Target sequence: MSSDEPTPTTNPRTNPMLVVAVDLSPESMYALDLAAAMAAPQRAALRIIHVHHAPPTLSVSAAATVEFEKAETEIDGLVKKAVSDHLAEFDGEWSLVSRSGNIAHELLAEAEDVDAGLIVVGHRSHGTVRDFLLGSVASNIVHHSRRSVLVAIEPKTK

Starting binder sequence: QAELEAEFNLLFELLELSPDEARRLRRFLRRLGPKGRSRVVWAFRLFRHLDSRYPGVVLVANTDDGTFYLRWDEDDGEFEIEIEDAN

Predicted structure:
Amino acid sequence: MSSDEPTPTTNPRTNPMLVVAVDLSPESMYALDLAAAMAAPQRAALRIIHVHHAPPTLSVSAAATVEFEKAETEIDGLVKKAVSDHLAEFDGEWSLVSRSGNIAHELLAEAEDVDAGLIVVGHRSHGTVRDFLLGSVASNIVHHSRRSVLVAIEPKTK
Amino acid sequence: QAELEAEFNLLFELLELSPDEARRLRRFLRRLGPKGRSRVVWAFRLFRHLDSRYPGVVLVANTDDGTFYLRWDEDDGEFEIEIEDAN
């Protein structure tokens, strides 16, 4: 008796994925929580992405490359733990990937790869939502995305 | 066309738009292709599941002709619409 072949899904997914950018900042983890809250009732899947920044001074030496890779691996572990903790009560599908490079470019490329229906990013509040001002990275994402971008405005808690 | 009008009517009911906002939304939806409109409608359907833990969001859709912003603030449960034309 062979049952090794995957069973086709009889209920095709009707909602696209949400792609969520995280970087351990409070605002990015707020955006993750918001994305999970939005996704759960619709049973939409989450693709969480972390992008390692390019260092301010690039190195071509093999030794420097190894040290950057070690640091990235440590950060990946911290991100995985934080994401897992925040999604502990989320019953839907989710996955986490990391990329390295320009943050806006890599985020937009990931959204294209999974055909995201919505990109979710976090932003610090500087006042009310009406006073919303984009930082350079968020502005780059917003103005270059061919997909909807949801900017989650973390309220001040003090 | 019929698909655009249905999408507009859904968003119109969800957003409680002024006549000026309704004209701007309809113009914006015409700029999007069917796939872009579908994504915008889907994002708004997700919005209906926001609760008080998430008091403010900005939804942004970008086109070749400009950028559409939708701001939501929990204080009055209303959306504000802004369209930035490309220069």

The target was a universal stress protein from Ilumatobacteraceae, possibly a single domain of it. All structures and binding outcomes here were computed, and none was measured in an assay.

In the starting model, the binder's third helix lay across a greasy target patch formed by L18, L34, M38 and L118, with salt bridges to target D115 at one end. The binder's first strand paired with the target strand running from V149 to I153, while its second reached the target loop around V129.

## Mutant 1: W42F

Binder W42, in the third helix, rested against target P16, L18, A44, G117 and L118. W42F impaired predicted binding. Phenylalanine lost touch with target A44 and L118, suggesting that it filled this hollow less well than the larger indole. The parent sequence was kept.

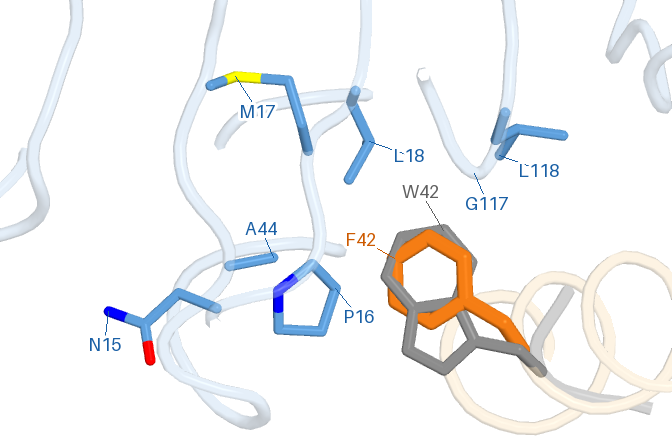
W42F near target P16, L18 and G117, with the old side chain gray, the new one orange and target residues blue. Only one of the repeated predictions is pictured each time, with dashes for its possible hydrogen bonds; the discussion ignores those that don't recur across predictions.

## Mutant 2: L46A/R71Y

Binder L46, a turn beyond W42, touched target L18, M38 and Q42; R71, in the second strand, touched target V129. Modelled in complex, L46A/R71Y was seemingly a stronger binder, and it became the parent sequence. Tyrosine extended the contact to target R130 and F132. Alanine kept only target M38, but binder W42 now reached target M38 and Q42, perhaps using the vacated space. Either replacement could have been responsible.

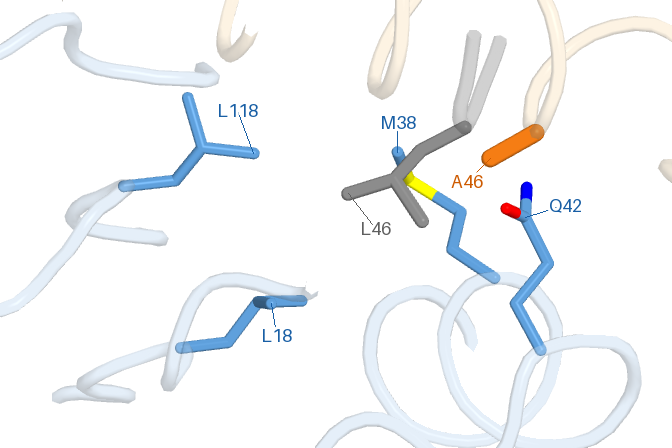
L46A beside target L18, M38 and Q42.

## Mutant 3: H49E/V60I

Binder H49, on the third helix, touched target P41. V60, in the first strand, lay against target V142 and made a backbone hydrogen bond with target V149. As far as predicted binding went, H49E/V60I was detrimental and was dropped. Glutamate found no lasting partner, isoleucine added no contact, and the salt bridge from binder E82 to target R130 disappeared. This mutant alone could not apportion the loss.

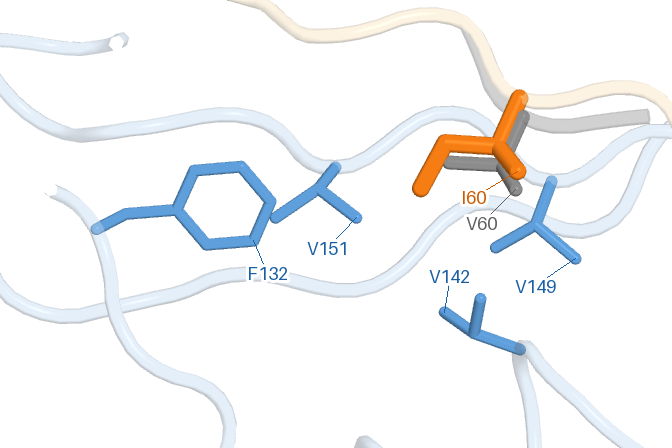
V60I among target F132, V142, V149 and V151.

## Mutant 4: Y54N

Binder Y54, in the loop after the third helix, lay along target Y30, D33, L34 and A37 and hydrogen-bonded to the D33 backbone. Introducing Y54N decreased the predicted affinity. Asparagine offered only a hydrogen bond to target Y30, probably poor compensation for an aromatic ring covering the helix surface. Tyrosine stayed.

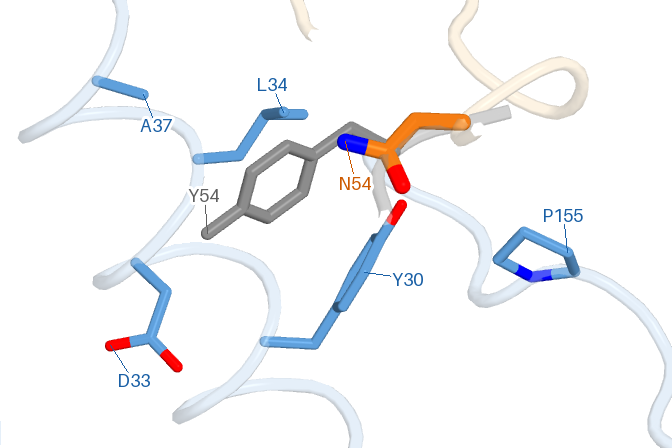
Y54N beside target Y30, D33, L34 and A37.

## Mutant 5: V60I

The replacement of binder V60, which sat against target V142 within the strand pairing, was now tried alone. The call for V60I was that predicted binding went down. Its own contacts were unchanged, although binder W42 lost target M38. The extra carbon may have crowded the pairing, but the contacts did not establish that. Valine stayed.

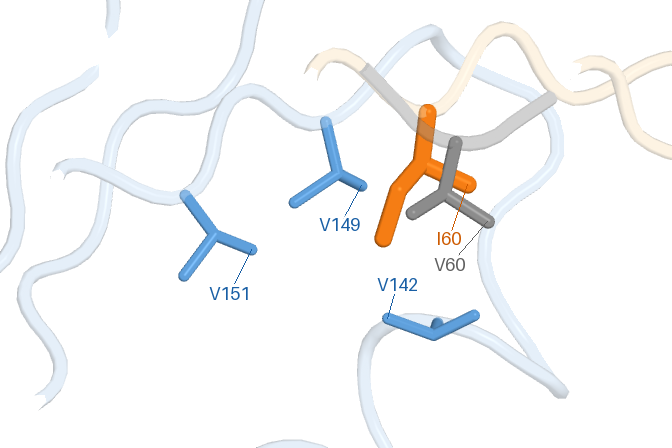
V60I next to target V142, V149 and V151.

## Mutant 6: V40F

Binder V40, on the third helix, only grazed target S148. V40F improved predicted binding and was carried forward. Phenylalanine also did no more than graze that serine, so its own contacts did not explain the gain. Elsewhere, binder D73 acquired a hydrogen bond to the backbone of target V129.

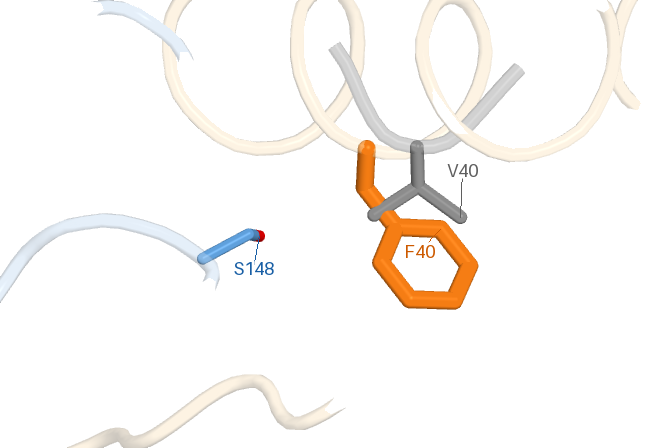
V40F near target S148.

## Mutant 7: W42L/L59E

Binder W42 touched target P16, L18, Q42 and A44, while L59, in the first strand, leaned on target L150. When modelled, W42L/L59E appeared a far weaker binder and was discarded. No reliable bound arrangement emerged. Shrinking the tryptophan and placing a charge against a target leucine were both plausible causes.

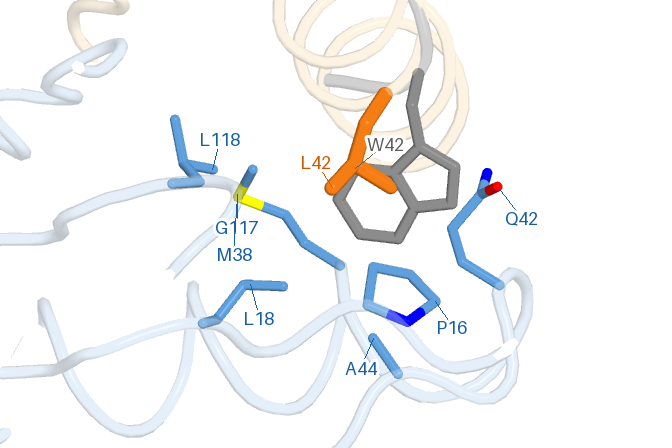
W42L amid target P16, L18, M38 and A44.

## Mutant 8: H49E/N62K

Binder H49 now only brushed target Q42, and N62, in the first strand, hydrogen-bonded to the backbone of target H143. For predicted binding, H49E/N62K was beneficial, and both replacements entered the parent sequence. Lysine bonded to the target V142 backbone and lay against S145, while glutamate again had no lasting partner. A positive charge suits the exposed carbonyls at a helix end, which made lysine the likelier contributor, though it was not tested alone.

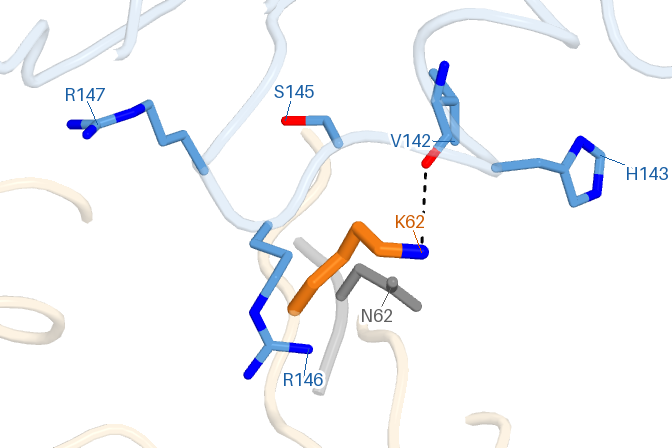
N62K beside target V142, H143 and S145.

## Mutant 9: L50I/V58I

Binder L50, on the third helix, touched target A37 and M38. V58, in the first strand, touched target F132 and I153 and paired with the V151 backbone. Introducing L50I/V58I increased the predicted affinity, giving a new parent sequence. Both kept their contacts, with I50 adding target L34 and I58 adding target V129, and binder W42 gained a hydrogen bond to target N15. Together the isoleucines probably fitted these nonpolar surfaces more snugly.

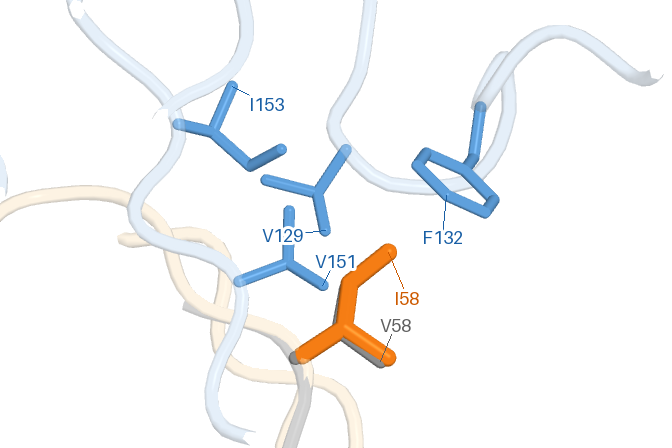
V58I among target V129, F132, V151 and I153.

## Mutant 10: R39Q/K62A

Binder R39, on the third helix, formed a salt bridge with target D115 and hydrogen bonds to the D115 and A116 backbone. K62 bonded to the backbone of target V142 and H143. For R39Q/K62A, predicted binding was sharply down, and the parent sequence stood. Glutamine kept only a contact with target G117, and alanine scarcely reached the target. Two polar anchors had gone at once, which probably explained the size of the drop.

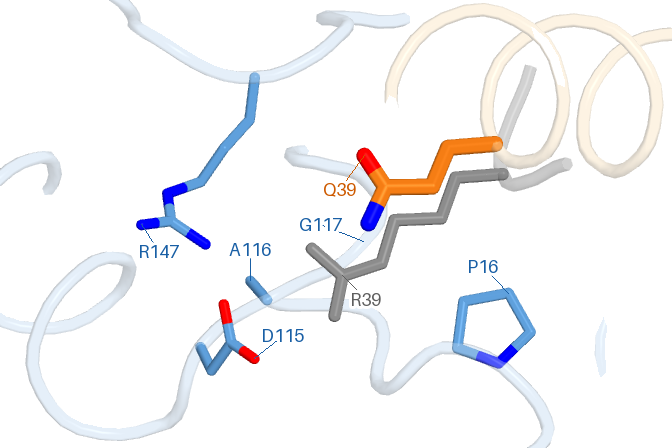
R39Q near target D115, A116 and G117.

## Mutant 11: E16Q

Binder E16 sat in a loop with no lasting target contact. E16Q did not appreciably move predicted binding and was not adopted. Glutamine had no partner either, consistent with a charge too remote to matter.

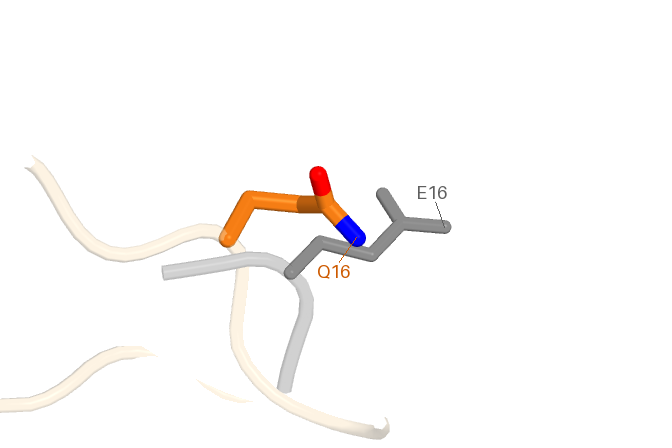
E16Q, with no target residue close enough to be drawn.

## Mutant 12: D51V/Y54N

Binder D51, on the third helix, made no steady target contact, whereas Y54 covered target Y30, L34 and A37. The modelled D51V/Y54N variant looked a much weaker binder and was set aside. Valine found no partner; asparagine bonded to target Y30 and touched L34 but lost D33 and A37. Given the earlier result for Y54N alone, the missing ring was probably part of the cause.

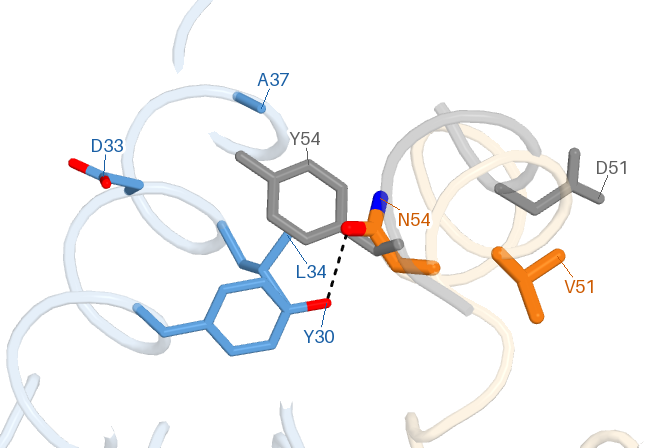
Y54N and D51V with target Y30, D33, L34 and A37.

## Mutant 13: R24K/W42F

Binder R24, in the second helix, had no steady target contact. W42 hydrogen-bonded to target N15 and Q42 and touched P16, L18, M38 and A44. In terms of predicted binding, R24K/W42F was strongly detrimental and was not kept. Lysine made no contact. Phenylalanine still packed widely, but lost target M38 and could not replace the indole's hydrogen bonding. Binder K35 also lost its salt bridge to target D115, hinting that the helix had shifted.

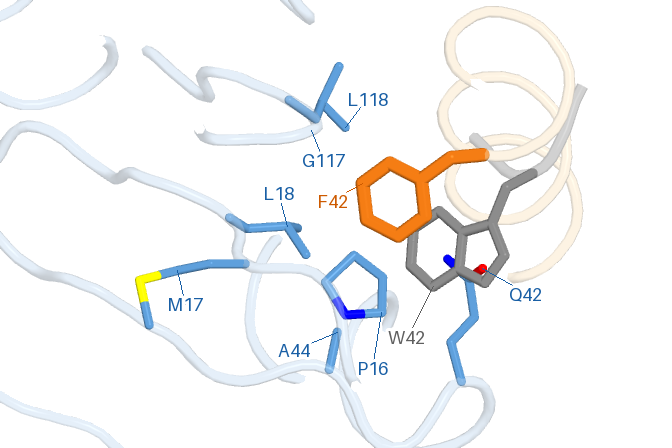
W42F among target P16, L18, Q42 and L118.

## Mutant 14: Y54E

Binder Y54 still lay over target Y30, L34 and A37 and bonded to the D33 backbone. Introducing Y54E greatly decreased the predicted affinity, so tyrosine remained. Glutamate gave up all those contacts and merely skimmed target P155. Besides lacking the ring, it may have been repelled by target D33.

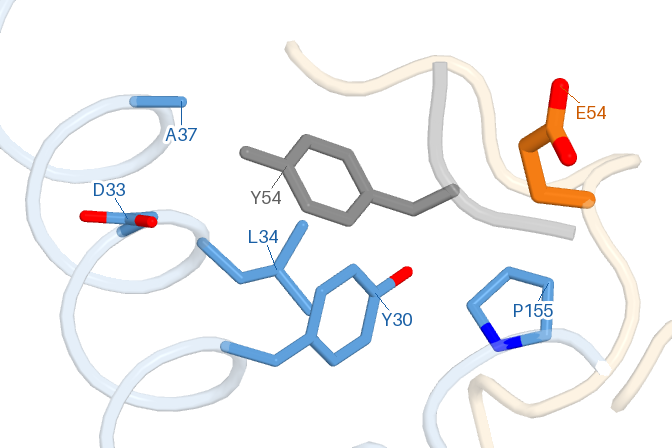
Y54E near target Y30, D33, L34 and P155.

## Mutant 15: W42F/T63N

Binder W42 occupied the hollow by target P16, L18 and M38, while T63, in the first strand, had no lasting partner. Predicted binding for W42F/T63N fell steeply, leaving the parent sequence in place. Asparagine made no contact. Phenylalanine again lacked the hydrogen bonds to target N15 and Q42, and binder R39 lost its bonds to the target backbone. The recurring pattern pointed to W42F, without clearing T63N.

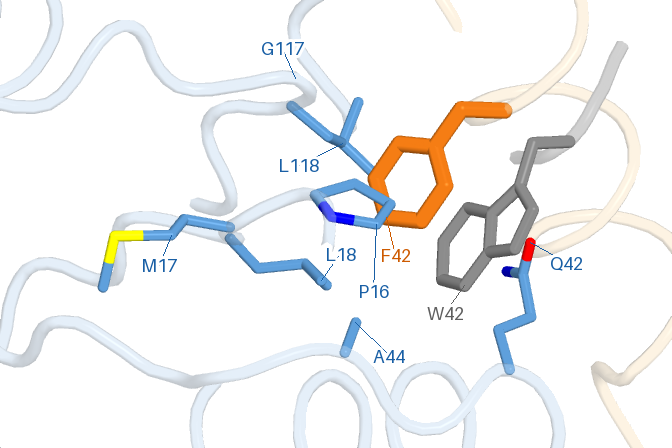
W42F beside target P16, L18, A44 and G117.

## Mutant 16: K62L/E82N

Binder K62 bonded to the backbone of target V142 and H143, and E82, in the third strand, formed a salt bridge with target R130. K62L/E82N severely impaired predicted binding and was dropped. Leucine only brushed target S148, and asparagine had no steady partner. Both lost charges had served specific interactions, so either could have mattered.

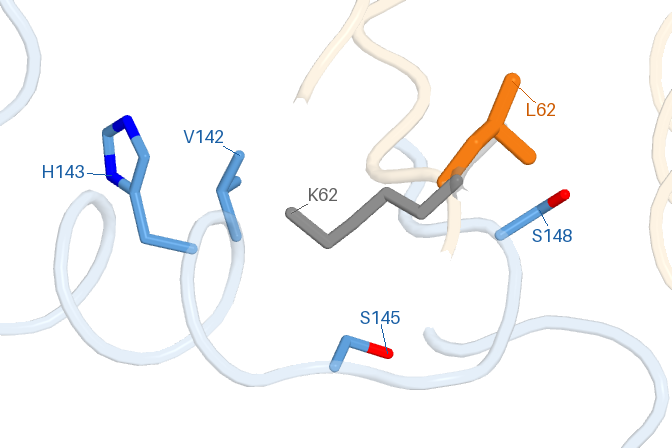
K62L near target V142, H143, S145 and S148.

## Mutant 17: W42Y/Y71Q

Binder W42 packed into its hollow and bonded to target N15 and Q42, while Y71 rested on target V129 and R130. In the model, W42Y/Y71Q was seemingly a far weaker binder, and it was not retained. Tyrosine at 42 touched only target P16, L18 and Q42, without hydrogen bonds. Glutamine traded its predecessor's packing for a bond to the target V129 backbone. Reduced coverage at both sites was the likely cost.

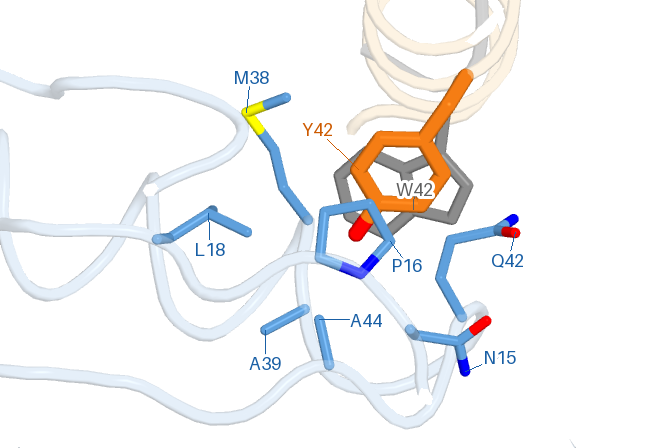
W42Y among target N15, P16, L18 and Q42.

## The final design

The best design overall was mutant 9, carrying V40F/L46A/H49E/L50I/V58I/N62K/R71Y. It was predicted to bind far better than the start, with a confidently modelled interface.

Final binder sequence: QAELEAEFNLLFELLELSPDEARRLRRFLRRLGPKGRSRFVWAFRAFREIDSRYPGVILVAKTDDGTFYLYWDEDDGEFEIEIEDAN

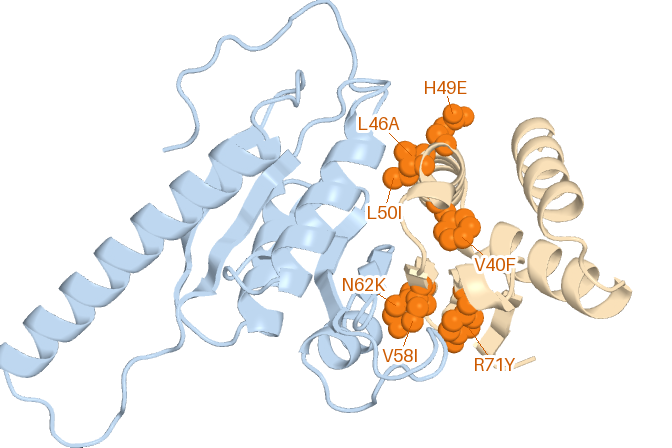
The final complex, with the target pale blue, the binder pale orange and side chains that differ from the start as orange spheres.

The predictions favored a nonpolar center held by two large aromatics: binder W42 in the hollow by target P16, L18 and M38, and Y54 across target Y30, L34 and A37. Every mutant replacing either was predicted to bind worse. Between them, the favored designs had a small residue at binder 46 and isoleucine at 50. Along the paired strand they had isoleucine at 58, leucine at 59 against target L150, and valine rather than isoleucine at 60. Binder Y71 covered target V129 and R130, while F40 helped for reasons the contacts left unclear.

At the rim, the predictions favored binder K35 and R39 facing target D115, K62 at the backbone of target V142 and H143, and acidic E80 and E82 facing target R130, although none of these charges was tested alone. They argued against smaller side chains at binder 42, short polar or acidic ones at 54, and stripping away the charged anchors at the rim.